The target is a DUF2187 domain-containing protein from Bacillus, possibly a single domain of it. Its binding site combines a surface of strands with a short helical stretch and neighbouring loops.

Target sequence: MLDDVVQFCYRKNPSIVLTGYVVSVLENTVIVDISNMQHSLDKDIAIRQVVRHGKYTKVSNEKMKQEEQMCTFSM

The starting binder is an antibody Fv: VH: QVQLQQSGPRLVRPSQTLSLTCAISGDSITDLHSFWSWIRQSPSRGLEWLGRTHYILSWYNYYAVSVKSRITVNPDTSRNQFTLQLNSVTPEDTALYYCARLSFRRSAGRSFDYWGQGTLVTVSS VL: QSALTQPASVSGSPGQSITISCTGTSSNIGYSDYVSWYQQHPDKAPKVLLYDVSKRASGVSSRFSGSKSGNTASLTISGLQAEDQADYHCSSLASNKETVFGGGTKLTVL

Structure prediction before any mutation:
Amino acid sequence: MLDDVVQFCYRKNPSIVLTGYVVSVLENTVIVDISNMQHSLDKDIAIRQVVRHGKYTKVSNEKMKQEEQMCTFSM
Amino acid sequence: QVQLQQSGPRLVRPSQTLSLTCAISGDSITDLHSFWSWIRQSPSRGLEWLGRTHYILSWYNYYAVSVKSRITVNPDTSRNQFTLQLNSVTPEDTALYYCARLSFRRSAGRSFDYWGQGTLVTVSS
Amino acid sequence: QSALTQPASVSGSPGQSITISCTGTSSNIGYSDYVSWYQQHPDKAPKVLLYDVSKRASGVSSRFSGSKSGNTASLTISGLQAEDQADYHCSSLASNKETVFGGGTKLTVL
Repeated sequence: MLDDVVQFCYRKNPSIVLTGYVVSVLENTVIVDISNMQHSLDKDIAIRQVVRHGKYTKVSNEKMKQEEQMCTFSM
Repeated sequence: QVQLQQSGPRLVRPSQTLSLTCAISGDSITDLHSFWSWIRQSPSRGLEWLGRTHYILSWYNYYAVSVKSRITVNPDTSRNQFTLQLNSVTPEDTALYYCARLSFRRSAGRSFDYWGQGTLVTVSS
Repeated sequence: QSALTQPASVSGSPGQSITISCTGTSSNIGYSDYVSWYQQHPDKAPKVLLYDVSKRASGVSSRFSGSKSGNTASLTISGLQAEDQADYHCSSLASNKETVFGGGTKLTVL
């Protein structure tokens, strides 16, 4: 959980998929740091994002293609 | 143990392309927590970050604005190495060049935890 | 011209404490806690001392400590020893996603 790379939909614009590192695990949420994103991000997007459990998909080289696609589609 | 081994020519003529290679052992170039970086050092400018490449779902490159028009950093997964290519060099590009791993791990935060041995590149006629 | 300002040099005697400052802006030091410090001996590559402002890298003595207030980070070395004579560099993640470094501080142990 901590240090996991996760993918999730941006709350303010769900067409934007964000990827980042879990830096904190809370009871109902994780805090994800997206500061390493190379995408052209709106400068108003905070580098720390709060994401509810169940609203992000863990990224791995073996699982990534299936779980990453499902994160965006579960909205 | 992670080791970064640099190679490449030490003398480059003005207007030519500077090319350096960094071979990685003890880590994978596609590790999700590793950002493969080039940093140079000169007496007049100190340490200067040039750019990085990393793999998360695809390859992402990010370059310092000061060199963005001239720089390319290329990963090579089959050889587990990455290269620096700096075009149209001038004597101001004379520096000690390092490759380094920018790590994003609980044990290293966002820091350069492994460095290559350094390559002094001189740009002159 | 470094994005982060450090004193060019600092000196101290064995057993004393010294502090090296690293001043930036709200776009770098003030932007995040991704602030690191590196020690560099002559003819050697830099070696990470601290990350995330105050966390020590593996094997680094507890004599090294760090803090941040506003746009200024600080490295403190207590109980100075001869082997602490080196160059010290700070770094930060900037809001434009670049890594920025300070100009470096030469520490002389008298």

Numbering runs sequentially along each chain, and binder residues are marked heavy-chain or light-chain. At the start, the heavy chain meets target strand residues including D3, V5 and Y21, along with helical S35, N36 and Q38. The light chain reaches target D33, M37, I47 and R48.

All structures and binding changes described here are computational predictions, not experimental observations. Each trial is compared with the baseline, meaning the best design up to that point.

## Trial 1: CDR-H1

Heavy-chain H33->L ranks far lower than the starting design. The histidine hydrogen-bonds to the backbone of target D3 and rests against target Y21. Leucine cannot make that side-chain bond, but the variant has no reliable modelled pose, so the cause remains uncertain.

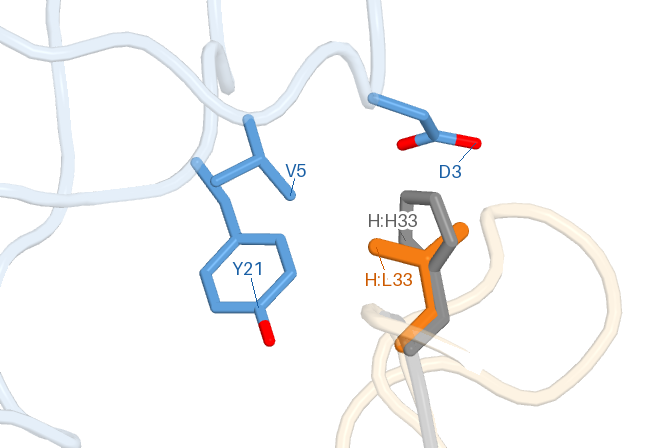
Heavy-chain H33->L overlaid on the baseline pose, with the old side chain gray, the new one orange, and target D3, V5 and Y21 blue. Dashes in these pictures mark polar contacts in a single prediction; a bond that most other predictions lack is treated as absent in the text.

## Trial 2: CDR-H1

Heavy-chain F35->R is predicted to be very harmful. Phenylalanine lies against target Y21 and N36, where a flexible, charged arginine is plausibly a poor replacement for a flat ring. This is only an inference, since the variant cannot be placed with confidence.

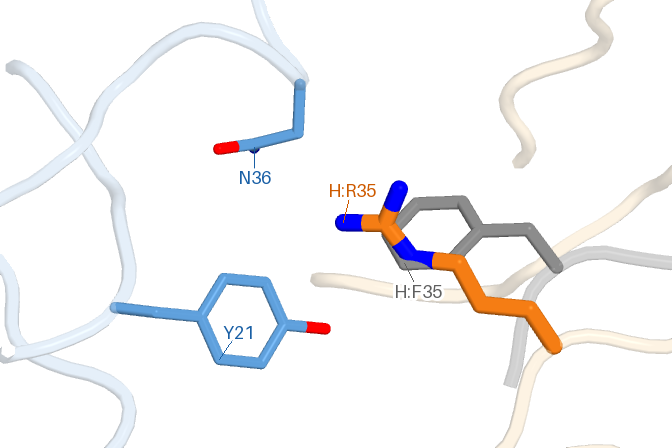
Heavy-chain F35->R beside target Y21 and N36.

## Trial 3: CDR-H1 and CDR-L1

With heavy-chain H33->F + light-chain Y34->K, predicted binding is greatly reduced. The pair removes both the histidine that bonds to target D3 and the tyrosine that hydrogen-bonds to target D33 and R48. The new contacts are uncertain, and neither substitution can be blamed alone.

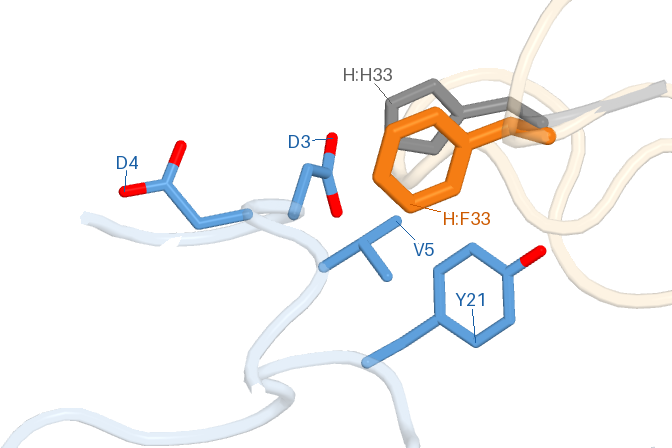
Heavy-chain H33->F overlaid on the baseline pose, near target D3, D4, V5 and Y21.

## Trial 4: CDR-L3

The light-chain L93->G variant is predicted to bind more weakly. Leucine only grazes target S35 and the variant has no dependable pose, so contacts do not explain the loss. Glycine may leave the loop too flexible.

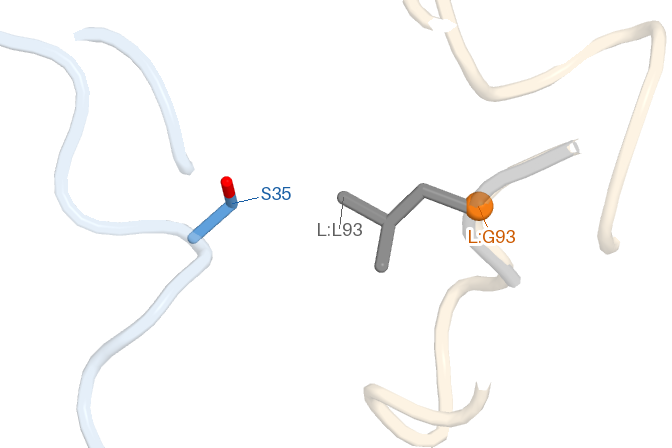
Light-chain L93->G overlaid on the baseline pose, near target S35.

## Trial 5: CDR-H3

Heavy-chain R110->V is predicted to destabilize the complex. Arginine hydrogen-bonds to target S35, and short, nonpolar valine presumably forfeits that interaction, although its placement is unresolved. The starting design is still the baseline.

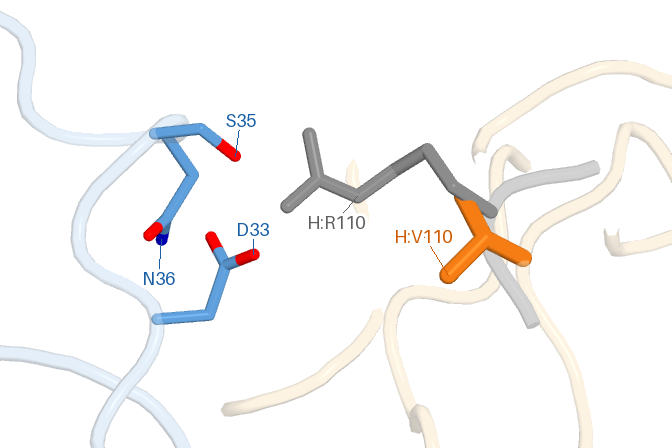
Heavy-chain R110->V overlaid on the baseline pose, near target D33, S35 and N36.

## Trial 6: CDR-H1 and CDR-L1

Heavy-chain H33->N + light-chain Y31->W leaves predicted binding essentially unchanged. Asparagine keeps the bond to the target D3 backbone and the contact with target Y21, while tryptophan covers target I47 as tyrosine does. Both seem to preserve the old roles, though heavy-chain L32 loses touch with target V59. The pair is not kept.

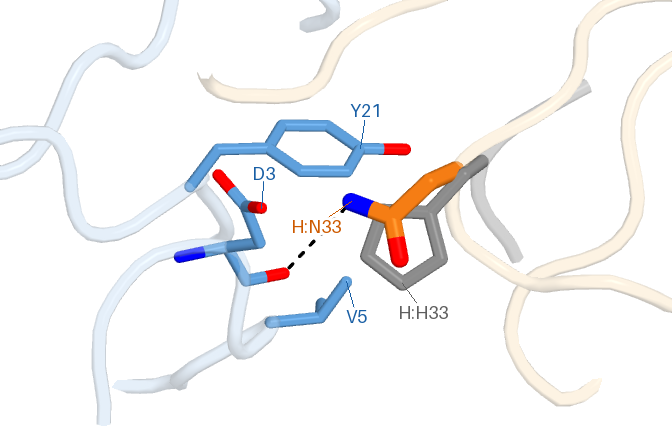
Heavy-chain H33->N with target D3, V5 and Y21.

## Trial 7: CDR-H1 and CDR-H3

Heavy-chain H33->L + heavy-chain R106->H ranks about level with the baseline. Leucine touches target D3 and Y21 without a hydrogen bond. The new histidine retains arginine's contact with target L2 and its backbone bond to D3, and adds packing and another hydrogen bond with D3.

Since the leucine alone ranks far lower in trial 1, the histidine appears to compensate, perhaps by holding the same target residue from another loop. The baseline stays.

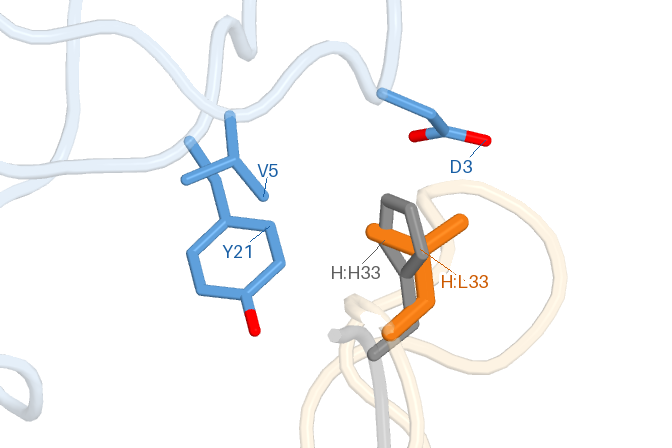
Heavy-chain H33->L with target D3, V5 and Y21.

## Trial 8: CDR-H2

With heavy-chain Y60->D, predicted binding is greatly improved. Tyrosine leans on target Q38, whereas the smaller aspartate hardly reaches it. Elsewhere, heavy-chain I56 gains contact with target T19, and light-chain K97 with target S35.

Aspartate's own contacts do not account for so large a gain. Removing a bulky ring beside the helix may let the antibody settle more favorably. This variant becomes the baseline.

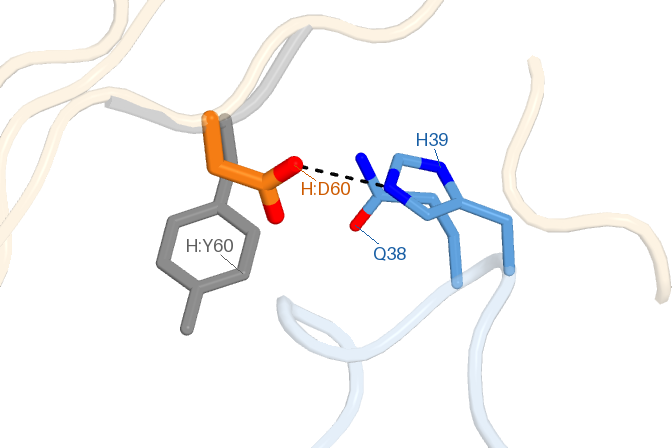
Heavy-chain Y60->D beside target Q38 and H39.

## Trial 9: CDR-L1

Light-chain Y34->P is predicted to destabilize the complex severely. Tyrosine lies against target D33 and hydrogen-bonds to both D33 and R48, while proline makes no lasting target contact. Heavy-chain R110 also comes close to the like-charged target R48. Lost bonds and charge repulsion probably both contribute, and the substitution is dropped.

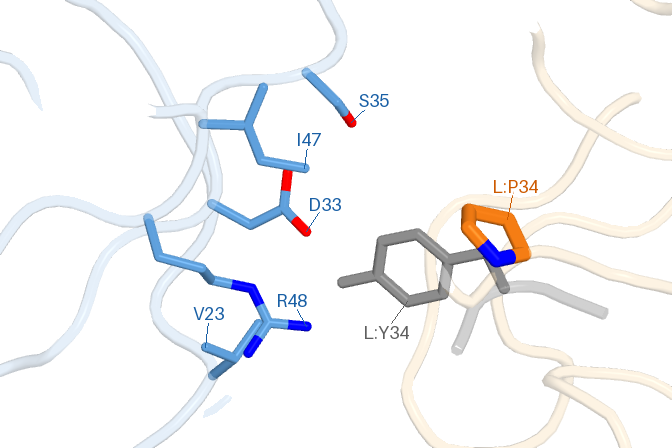
Light-chain Y34->P among target V23, D33, S35, I47 and R48.

## Trial 10: CDR-H3 and CDR-L3

The variant with heavy-chain R106->T + light-chain K97->G is predicted to bind more tightly. Threonine keeps the contact with target L2 and the backbone bond to target D3, adding a further hydrogen bond to D3 and packing against target D3 and V23.

Glycine largely gives up lysine's contacts with target S35 and Q38, and heavy-chain Y62 also leaves Q38. In exchange, the backbones of light-chain A94 and S95 now hydrogen-bond to that glutamine, perhaps because the loop can approach more closely. Either substitution could supply the gain, and both enter the baseline.

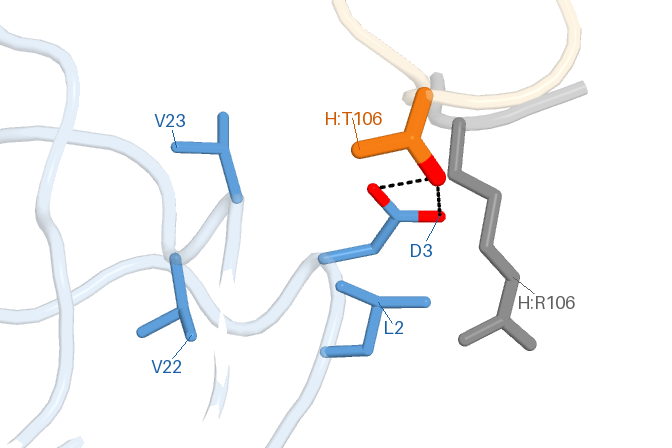
Heavy-chain R106->T with target L2, D3, V22 and V23.

## Trial 11: CDR-H2

Heavy-chain I56->L is predicted to be harmless, with no clear benefit. Leucine retains the contacts with target V5 and T19 but loses target Y21, which gains a hydrogen bond from heavy-chain H54. These and other small shifts appear to cancel, and isoleucine stays.

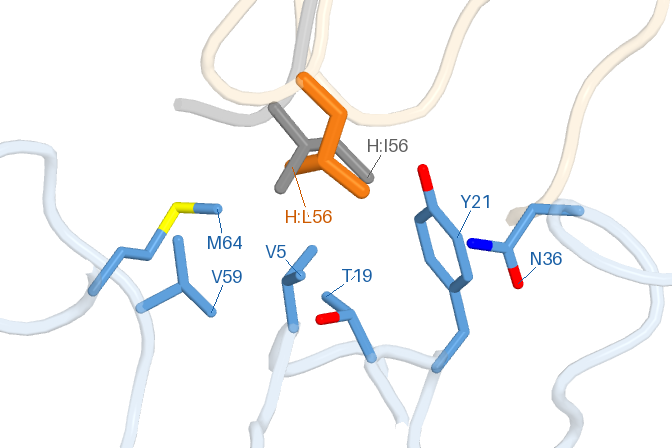
Heavy-chain I56->L with target residues including V5, T19 and Y21.

## Trial 12: CDR-H2 and CDR-L3

After heavy-chain L57->I + light-chain L93->N, predicted binding is about the same. Isoleucine keeps the contact with target M64 but not V59. Light-chain L93 now rests on target Q38 in the baseline, and asparagine exchanges that packing for a hydrogen bond, a natural pairing of two amides. Neither substitution is carried forward.

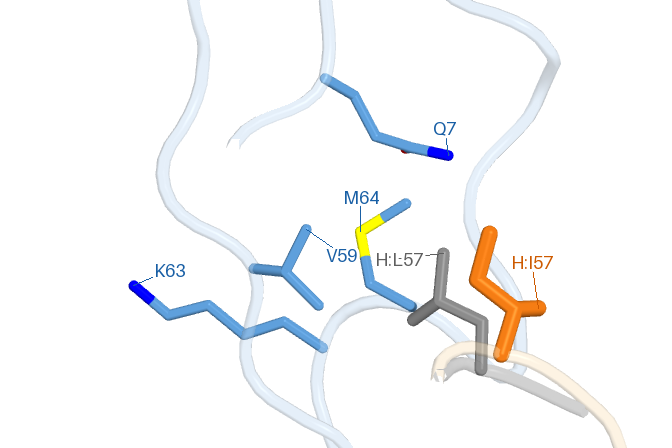
Heavy-chain L57->I near target Q7, V59, K63 and M64.

## Trial 13: CDR-H1 and CDR-H3

Heavy-chain H33->F + heavy-chain R110->L ranks far lower. Phenylalanine touches target D3, V5 and Y21 but lacks histidine's bond to the D3 backbone. The baseline arginine now forms a salt bridge with target D33, whereas leucine merely brushes target S35. Added packing apparently fails to replace the polar interactions, though the two losses cannot be weighed separately. The pair is discarded.

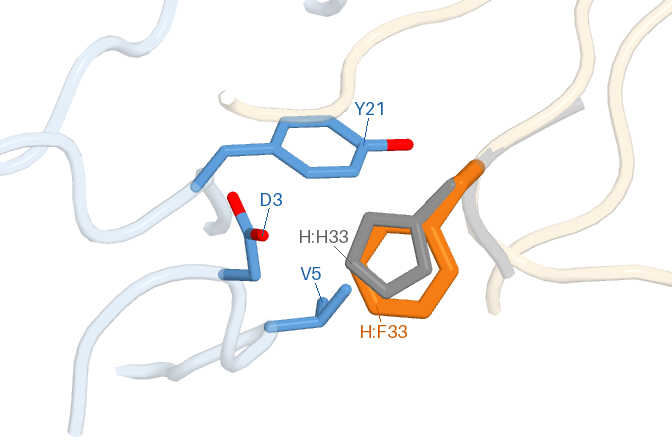
Heavy-chain H33->F with target D3, V5 and Y21.

## Trial 14: CDR-H2

Heavy-chain L57->N makes little difference to predicted binding. Leucine's hydrophobic contacts with target V59 and M64 give way to a backbone hydrogen bond with target N61, and light-chain Y34 picks up target I47. The target loop around N61 seems to accept either kind of partner. The baseline keeps leucine.

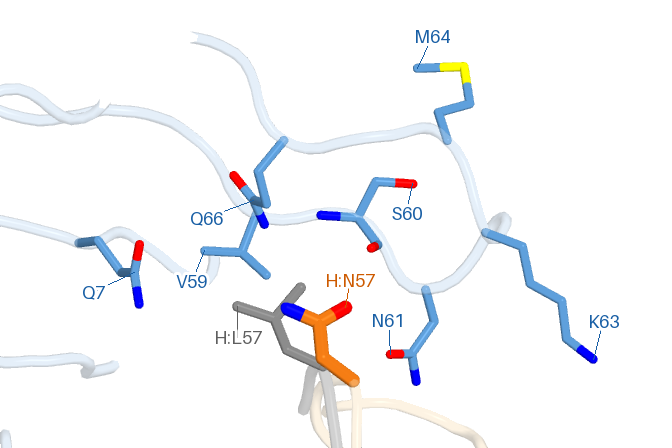
Heavy-chain L57->N near target residues including V59, N61 and M64.

## Trial 15: CDR-H3

Heavy-chain T106->H ranks alongside the baseline. Histidine preserves the hydrogen bonding to target D3 and the packing against target L2 and D3, losing only target V23. That contact therefore looks dispensable, but without a gain, threonine remains.

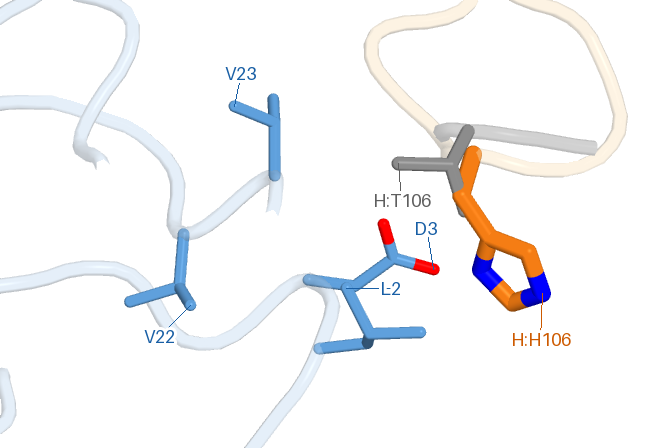
Heavy-chain T106->H with target L2, D3, V22 and V23.

## Trial 16: CDR-H3 and CDR-L3

Heavy-chain T106->A + light-chain G97->A is predicted to be roughly neutral. The heavy-chain alanine retains only the contact with target L2 and the backbone bond to target D3. The light-chain alanine meets target Q38 and H39, where glycine makes little contact. Either threonine's extra interactions matter little or the new packing offsets their loss. The pair is not adopted.

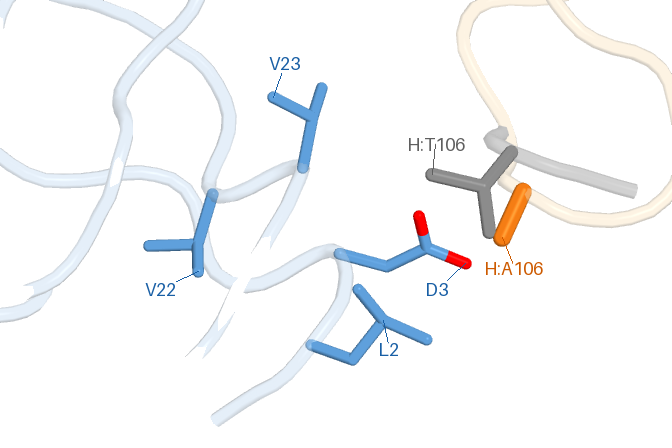
Heavy-chain T106->A with target L2, D3, V22 and V23.

## Trial 17: CDR-H1 and CDR-H2

With heavy-chain H33->D + heavy-chain L57->I, predicted binding is sharply reduced. Aspartate loses histidine's hydrogen bond and scarcely reaches target D3 or Y21, while isoleucine again keeps target M64 but not V59. Because that isoleucine is tolerated in trial 12, albeit with another partner, aspartate is the likelier cause, possibly through repulsion from target D3. The baseline is unchanged.

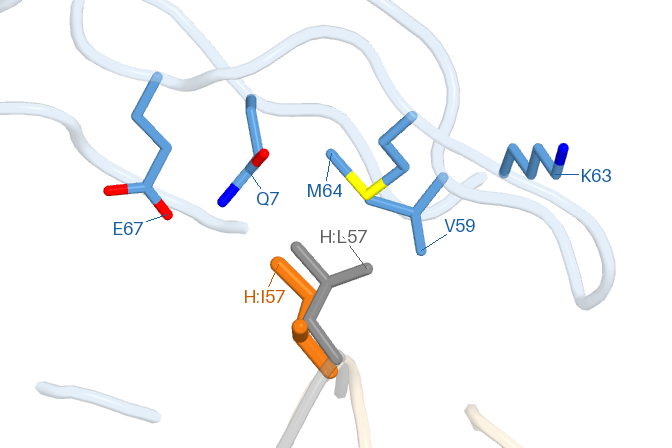
Heavy-chain L57->I near target residues including Q7, V59 and M64.

## What the target wants from a binder

The best design overall comes from trial 10 and ranks far higher than the start. It carries heavy-chain Y60->D + heavy-chain R106->T + light-chain K97->G.

Final sequence: VH: QVQLQQSGPRLVRPSQTLSLTCAISGDSITDLHSFWSWIRQSPSRGLEWLGRTHYILSWDNYYAVSVKSRITVNPDTSRNQFTLQLNSVTPEDTALYYCARLSFRTSAGRSFDYWGQGTLVTVSS VL: QSALTQPASVSGSPGQSITISCTGTSSNIGYSDYVSWYQQHPDKAPKVLLYDVSKRASGVSSRFSGSKSGNTASLTISGLQAEDQADYHCSSLASNGETVFGGGTKLTVL

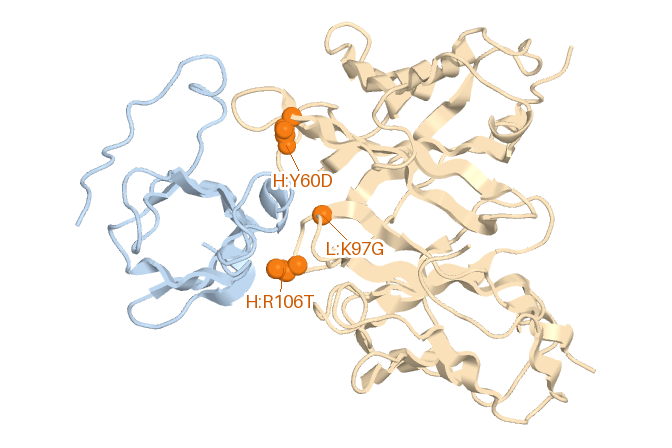
The final complex, with the target pale blue, the binder pale orange, and side chains that differ from the start as orange spheres.

The predictions favor a binder that surrounds target Y21 with aromatic and hydrophobic side chains, here heavy-chain F35, I56 and F104, and anchors that patch with polar contacts. Heavy-chain position 33 suits a neutral hydrogen-bond donor to the target D3 backbone, histidine or probably asparagine. Leucine there is tolerated only alongside heavy-chain H106 among the variants tried. Target D33 and R48 are well served by light-chain Y34, with heavy-chain R110 supplying a positive partner for the aspartate.

Near target Q38, the predictions lean toward small side chains at heavy-chain 60 and light-chain 97. In the final model, heavy-chain D60 hydrogen-bonds to target H39, and the CDR-L3 backbone engages target Q38. Heavy-chain 106 keeps its backbone bond to target D3 with every side chain tried, and heavy-chain 56 and 57 also allow some variation.

The modelled results argue against arginine at heavy-chain 35, nonpolar residues at heavy-chain 110, glycine at light-chain 93 and loss of the tyrosine at light-chain 34. Phenylalanine and aspartate at heavy-chain 33 also look unfavorable, although that evidence comes only from paired substitutions.